# Fitting a nanobody to an L,D-TPase domain

How can a nanobody grip a surface that mixes aromatic rings with charges of both signs? It must cover the greasy patches while offering partners to the polar groups it takes away from water. The site here belongs to an L,D-TPase catalytic domain-containing protein from Cyanobacteriota. None of these binders has been made or assayed; all structures and outcomes are computed.

Target sequence: MLLTRGFKQSLGSLILTASVCLLPTQTIAQAPLAAVLSPTLSAQNDTIASTVRRLEKSKRRWIEIKLSSQRLIAWEGKTPVYAVLISTGKDLTPTSPGVFAIQTRDRYARMRGADYDIADVPYTMYYDGSYAIHGAYWHHNFGTPVSHGCVNVAVNHARWLFNWATIGTPVVVR

Starting nanobody: QVQLVESGGGLVQAEGSLRLSCLVSGDLFDRSSLGWYRQAPGKQREFVARIIDEDDIDYADSVRGRFTISKDNSKKTLYLQMGSLQPEDTAVYYCRLNSLGEYWGQGTQVTVSS

A model of the two together, with the target as the first chain:
């Protein structure tokens, strides 16, 4: 949810590219690349990997966002139960990797940014502050990163995920 | 350009029916949330019904069971079938299209007499 950005509205013209989230990119510590990997990146990758191993050994429902392939997989333990193409953040507004969980859920949410104002964003599940998994009816570019950082899902698939997931369902972005 | 043109309003007796139509010009019909809102004299505009697709329909509690929203993609037309009309349904009814931006029609008057 980006309700903190004020109330700029599009002038009724078609804007097909806007998705609803604005997020600063994560910044990696400056070190010579050849000599040192950032400890923050290595620790984050270890945390993601250990979390996935733990979830796979459990019976928990959890969501995996695969950034490189633009896919979302819904898991029950190690069993995939749903898989779809998604659209995550563009290069300038990337979707952050990490381990998260569903915080809040809205059947319809209002999302605003500098160049968009969408009042009826369906099946919205916030997992990282203002960043959410949600339905997107305003574009059909699933499989291509076009958002401002949120995870865009086709509306019918977003409905399935909304009915399947609960608050606290882990969301792993990698 | 997107234009929304409402029709079908008018005067009807209580318990009567009306069907509102909203013709949408332009290419946004299939990529939008479409809806009906209404504004009675002296009141704020209020939500009546919303449709994204046939599986994603929502109604205000005050009209659920009496009103039916639908759309015809081939005709680019949004409908509101209003049944069991009561005097408190008297309002200007507005068609709304929401996509990356928001578009409104000019409104059509519905008047329900006792």
């Amino acid at each position: 949810m980006l309700l903190t950005r004020g109330f700029k509205q599009s002038l009724g013209s078609l804007i097909l590219t806007a998705s609803v989230c604005l997020l600063p990119t994560q910044t990696i510590a400056q070190a010579p690349l050849a000599a040192v990997l950032s400890p923050t990146l290595s620790a984050q990758n270890d945390t993601i990997a250990s979390t996935v191993r733990r979830l796979e050994k459990s019976k928990r429902r959890w969501i995996e966002i695969k950034l490189s392939s633009q896919r979302l997989i819904a898991w029950e333990g190690k069993t995939p139960v749903y898989a779809v193409l998604i659209s995550t953040g563009k290069d300038l507004t990337p979707t952050s990797p990490g381990v998260f969980a569903i915080q809040t859920r809205d059947r319809y949410a209002r999302m605003r940014g500098a160049d968009y104002d969408i009042a009826d964003v369906p099946y919205t599940m916030y997992y990282d502050g203002s960043y959410a998994i949600h339905g997107a009816y305003w574009h059909h570019n699933f499989g291509t990163p076009v958002s401002h950082g949120c995870v865009n899902v086709a509306v019918n698939h977003a409905r399935w995920l909304f009915n399947w997931a609960t608050i606290g369902t882990p969301v792993v972005v990698r | 350009q997107v234009q929304l043109v409402e029709s079908g309003g008018g005067l009807v007796q209580a318990e009567g029916s009306l069907r509102l139509s909203c013709l949408v010009s332009g290419d946004l019909f299939d990529r939008s949330s479409l809806g009906w809102y209404r504004q009675a004299p002296g009141k704020q505009r209020e939500f009546v019904a919303r449709i994204i697709d046939e599986d994603d329909i929502d109604y205000a509690d005050s009209v659920r069971g009496r009103f039916t929203i639908s759309k015809d993609n081939s005709k680019k037309t949004l409908y509101l079938q209003m049944g069991s009309l009561q005097p408190e349904d008297t309002a200007v009814y507005y068609c709304r299209l929401n996509s990356l931006g928001e578009y409104w029609g000019q409104g059509t008057q519905v008047t329900v007499s006792s």

Numbering runs sequentially along each chain, without an antibody scheme. Mutations are always in the binder, and each trial builds on the best design so far, beginning with the starting nanobody.

## Trial 1: R31F, I52Y, L100M

Problem: After R31F, I52Y and L100M, does the binder attach better than before?

Solution: No, it is predicted to attach far less well. Beforehand, R31 in CDR1 rests on target W138 and H140, I52 in CDR2 on target P122, Y137 and V155, and L100 in CDR3 on target I118 and W138. The variant has no reliable pose. Tyrosine may crowd the space isoleucine fills, but no mutation is isolated. The starting design stays.

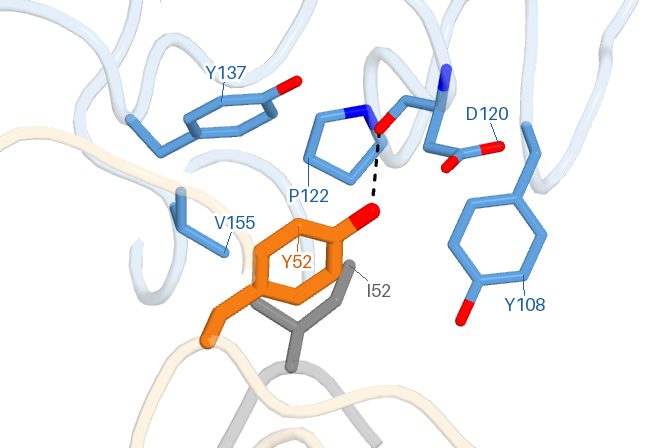
I52Y near target P122, Y137 and V155, with the old side chain gray, the new one orange and target residues blue. The close-ups each come from a single predicted structure, whose polar contacts are dashed; the text follows the consensus of the predictions, so the two can differ.

## Trial 2: R31Y, I52K, S99Y

Problem: How would R31Y, I52K and S99Y change engagement with the target?

Solution: Predicted engagement weakens greatly, leaving no dependable pose. Lysine brings charge to the nonpolar contacts of I52, a plausible cost. Tyrosines also replace R31 and the small S99, which only grazes target I118, Y137 and W138, so blame is uncertain. All three are discarded.

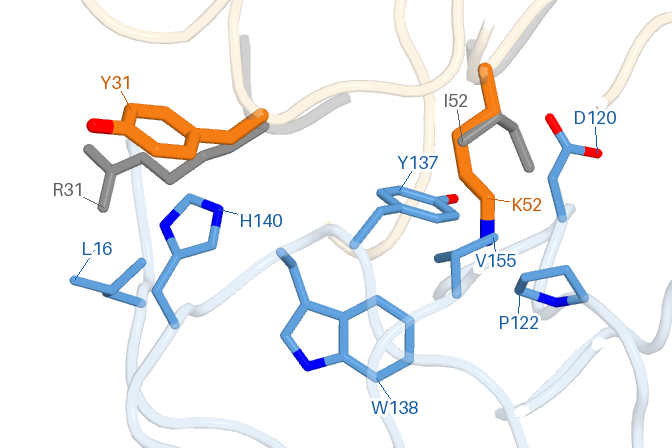
R31Y and I52K, laid onto the earlier pose, near target P122, Y137, W138, H140 and V155.

## Trial 3: L28I, R31I, R96T, S99H

Problem: Does the L28I, R31I, R96T, S99H variant gain or lose affinity?

Solution: It gains predicted affinity. H99 packs against target W138, plausibly because its ring offers more surface than serine. I31 keeps the contacts of R31, and position 28 still makes no lasting contact. L100 adds packing on target Y116 and a backbone hydrogen bond with target D117.

The gain comes despite losing the R96 salt bridge to target D120 and the N98 hydrogen bond to target Y137. All four mutations carry forward and share the credit.

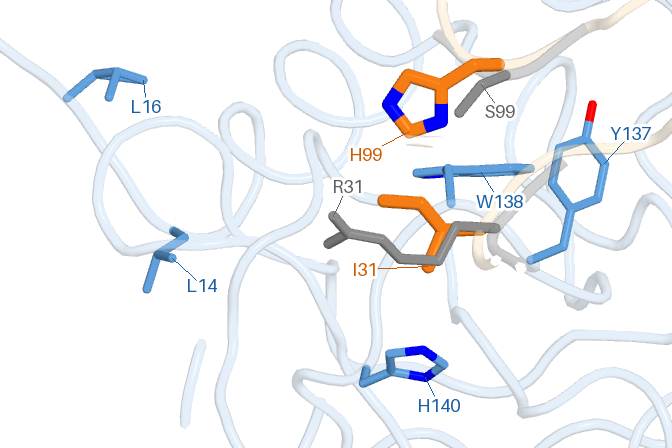
R31I and S99H beside target Y137, W138 and H140.

## Trial 4: D56L, D58Y, L100K, G101V

Problem: Do D56L, D58Y, L100K and G101V help the binder attach?

Solution: No, modelled attachment is much poorer, with no convincing pose. In CDR2, D56 pairs with target R159 and hydrogen-bonds to target Y123, while D58 does likewise with target R107 and Y108. Removing these acids probably hurts, as may adding charge at the L100 packing site. G101 only brushes target D117. None is kept.

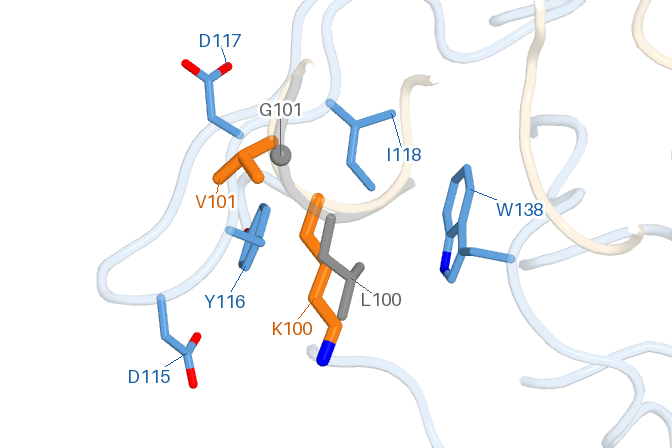
L100K and G101V, overlaid on the earlier pose, near target Y116, D117, I118 and W138.

## Trial 5: I31R

Problem: What does I31R do to engagement?

Solution: Computed engagement is about unchanged. Arginine covers target W138 and H140 as isoleucine does, presumably using its hydrocarbon stem. Elsewhere, L100 loses its contacts with target Y116 and D117, S33 gains packing on target D120, and N98 shifts its packing from target D120 to A119. R31I alone therefore seems unlikely to explain trial 3. I31 stays.

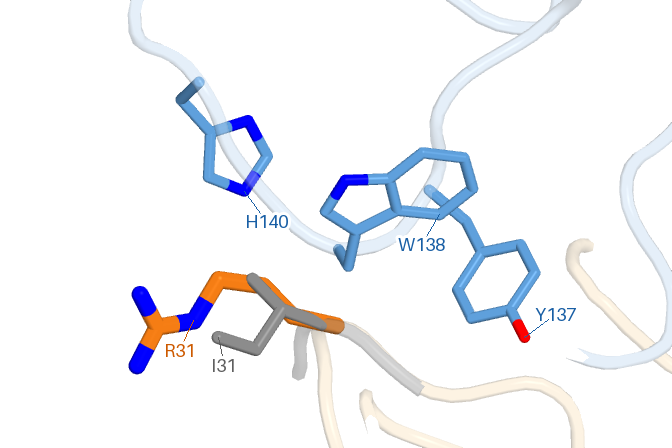
I31R beside target Y137, W138 and H140.

## Trial 6: S33N, R50E, H99L, L100P

Problem: Is affinity gained or lost with S33N, R50E, H99L and L100P?

Solution: Expected affinity falls sharply, and no credible pose emerges. S33 hydrogen-bonds to target D120 and R50 forms a salt bridge with it, so glutamate may turn attraction into repulsion. Proline lacks the backbone NH that L100 could offer target D117, and H99L removes the ring against target W138. Any of these could matter; all four are dropped.

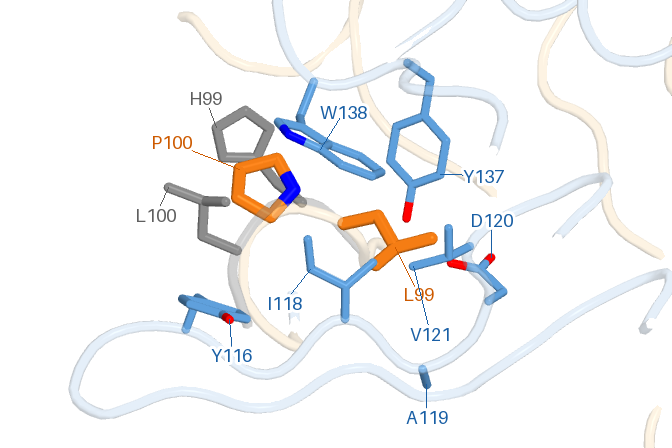
L100P and H99L, set on the earlier pose, near target Y116, I118, Y137 and W138.

## Trial 7: R50T, D56V, N98D

Problem: With R50T, D56V and N98D, does the binder attach better?

Solution: No, it is predicted to attach far worse, without a trustworthy pose. R50T and D56V remove the charges that pair with target D120 and R159. N98 hydrogen-bonds to target D120, so aspartate there would likely set acid against acid. The best design so far stands.

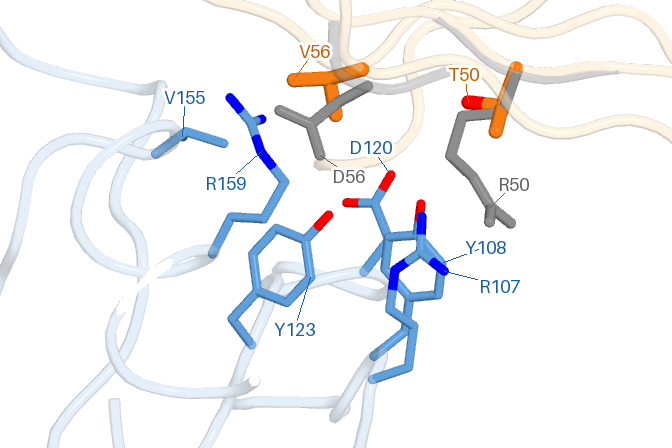
D56V and R50T, superimposed on the earlier pose, near target Y108, D120, Y123 and R159.

## Trial 8: I31M, I52L, D56E, D58V

Problem: How would I31M, I52L, D56E and D58V alter engagement?

Solution: They weaken predicted engagement, although a pose survives. M31 adds contact with target H139. The longer E56 keeps the D56 interactions and also reaches target R107 and Y108.

However, L52 loses target V155, and V58 still packs on target Y108 but gives up the salt bridge and hydrogen bond of D58. N98 lets go of target D120, and R50 of target Y108. These losses apparently outweigh the gains, and the set is dropped.

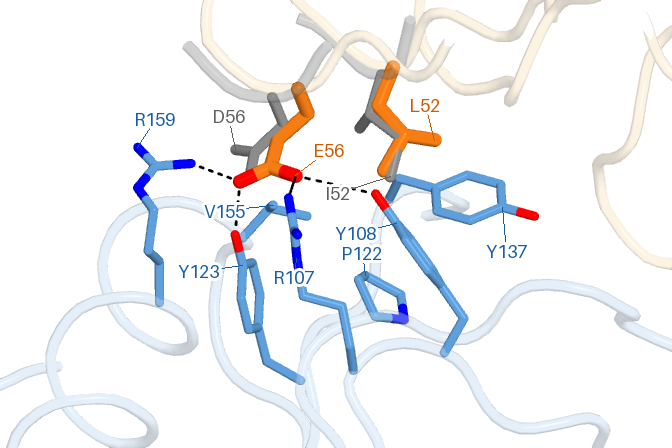
D56E and I52L among target R107, Y108, P122, Y123, V155 and R159.

## Trial 9: S32L

Problem: Does the S32L variant gain or lose affinity?

Solution: It loses a great deal of predicted affinity. S32 only skims target Y137, yet leucine leaves no reliable pose. The larger side chain may crowd the interface or reshape CDR1. Serine stays.

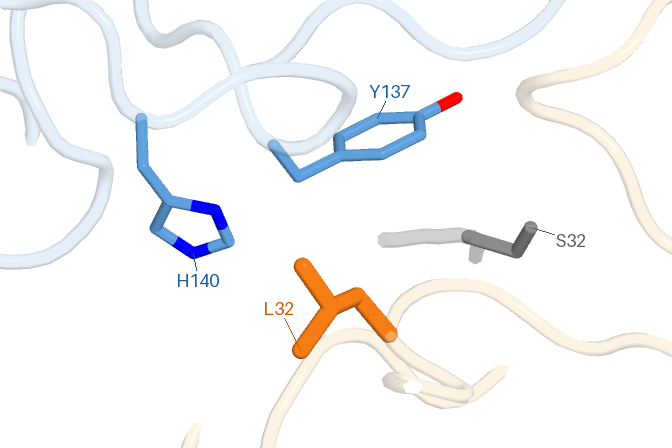
S32L near target Y137 and H140.

## Trial 10: G101R

Problem: Does G101R make the binder attach better?

Solution: Yes, modelled attachment improves. Like glycine, R101 only brushes target D117, but H99 gains a hydrogen bond to the backbone of target W138. Arginine may steady CDR3 or attract the nearby acid from a distance, though no salt bridge appears. G101R carries forward.

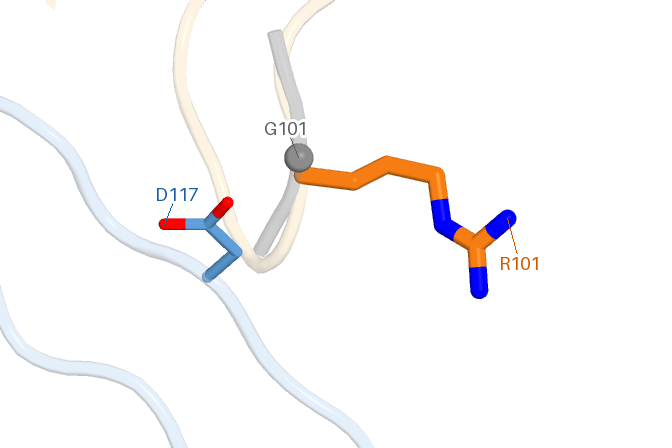
G101R near target D117.

## Trial 11: E102G

Problem: How does E102G affect engagement?

Solution: Computed engagement weakens greatly, and no dependable pose remains. E102 at the end of CDR3 makes only glancing contact with target D117, so the contacts do not explain this result. The mutation is not adopted here.

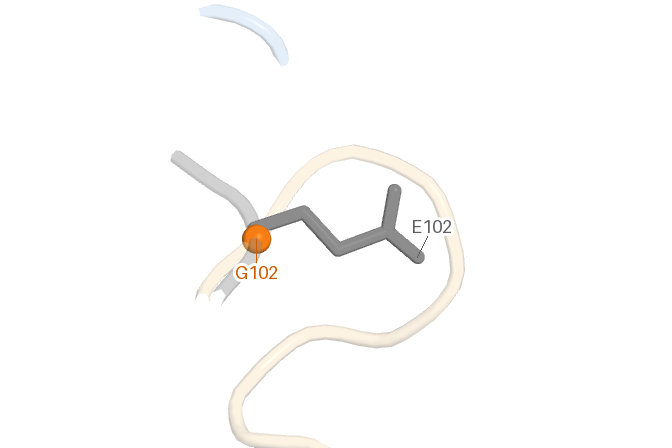
E102G, laid onto the earlier pose, with no target residue close enough to draw.

## Trial 12: I31V, S32I, R50Y, D56N

Problem: Would I31V, S32I, R50Y and D56N raise or lower affinity?

Solution: They lower predicted affinity steeply, with no convincing pose. R50Y removes the charge facing target D120, and D56N the charge now pairing with target R107 and R159. S32I adds bulk where leucine fares badly, while I31V trims the side chain on target W138 and H140. The causes cannot be separated, and none is kept.

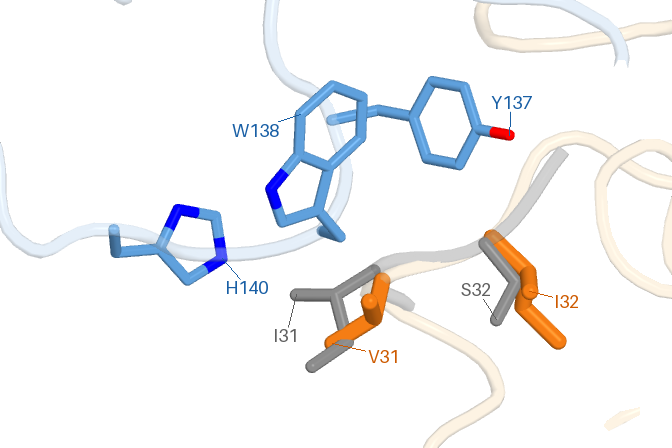
I31V and S32I, overlaid on the earlier pose, near target Y137, W138 and H140.

## Trial 13: S33D

Problem: After S33D, does the binder attach better?

Solution: No, it is expected to attach far less well. S33 hydrogen-bonds to target D120 and lies against target Y137; with aspartate, no credible pose is found. Replacing a hydrogen-bond donor with a negative charge probably repels target D120. Serine stays.

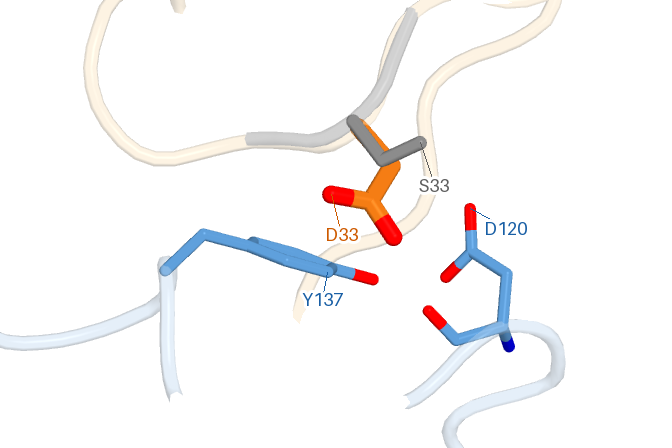
S33D, set on the earlier pose, beside target D120 and Y137.

## Trial 14: D30G, T96R, E102G

Problem: How would D30G, T96R and E102G change engagement?

Solution: They strengthen predicted engagement. Position 30 makes no lasting contact before or after, and G102, like E102, only brushes target D117. R96 grazes target A119 without restoring its original salt bridge. Contacts explain little, though a more positive binder may suit the target's nearby acids. Since E102G alone is harmful, its effect seems to depend on context. All three carry forward.

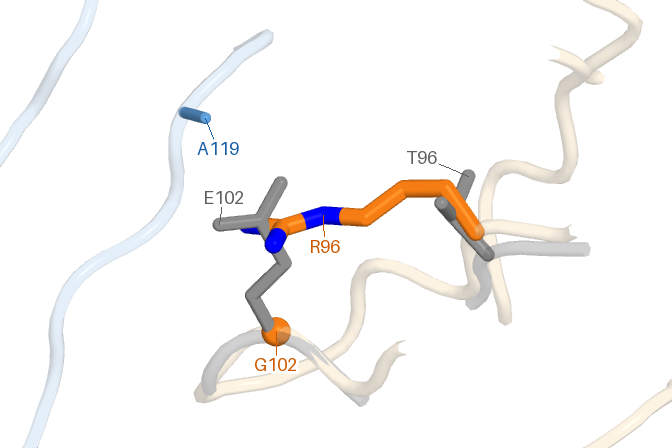
E102G and T96R, with target A119.

## Trial 15: D58G, N98L, L100V

Problem: Does the D58G, N98L, L100V variant gain or lose affinity?

Solution: It loses heavily in predicted affinity and has no trustworthy pose. Glycine removes the side chain resting on target Y108, and leucine cannot replace the N98 side-chain hydrogen bond to target D120. Valine may be too short to span target Y116 and W138 as L100 does. None is kept.

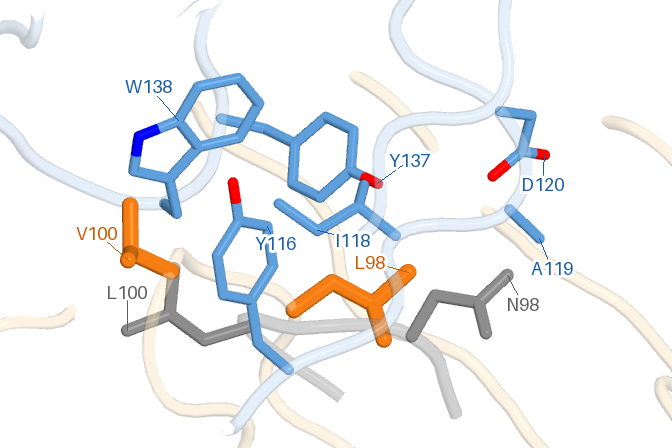
L100V and N98L, laid onto the earlier pose, near target Y116, D120 and W138.

## What this target wants from a binder

The best design overall comes from trial 14. It carries L28I, D30G, R31I, S99H, G101R and E102G, with position 96 back to arginine. It is predicted to bind far better than the start, with a confidently modelled interface.

Final nanobody: QVQLVESGGGLVQAEGSLRLSCLVSGDIFGISSLGWYRQAPGKQREFVARIIDEDDIDYADSVRGRFTISKDNSKKTLYLQMGSLQPEDTAVYYCRLNHLRGYWGQGTQVTVSS

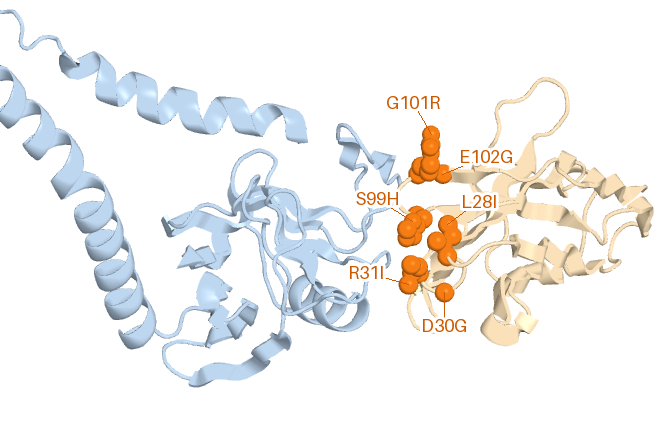
The final complex, with the target pale blue, the binder pale orange and side chains that differ from the start as orange spheres.

The predictions favor hydrogen-bond donors and a positive charge around target D120, supplied by binder S33, N98 and R50. They favor acids at binder positions 55, 56 and 58, facing target R159, Y123 and Y108.

For packing, they favor binder I52 against target P122, Y137 and V155, and L100 against target Y116 and W138, with its backbone bonded to target D117. Binder H99 also covers target W138, while position 31 accepts isoleucine or arginine. Arginine is preferred to glycine at binder position 101.

They argue against acids facing target D120, bulk at binder position 32 and removing the CDR2 charges. Of these warnings, only S32L and S33D rest on single mutations; the others are inferred from combinations.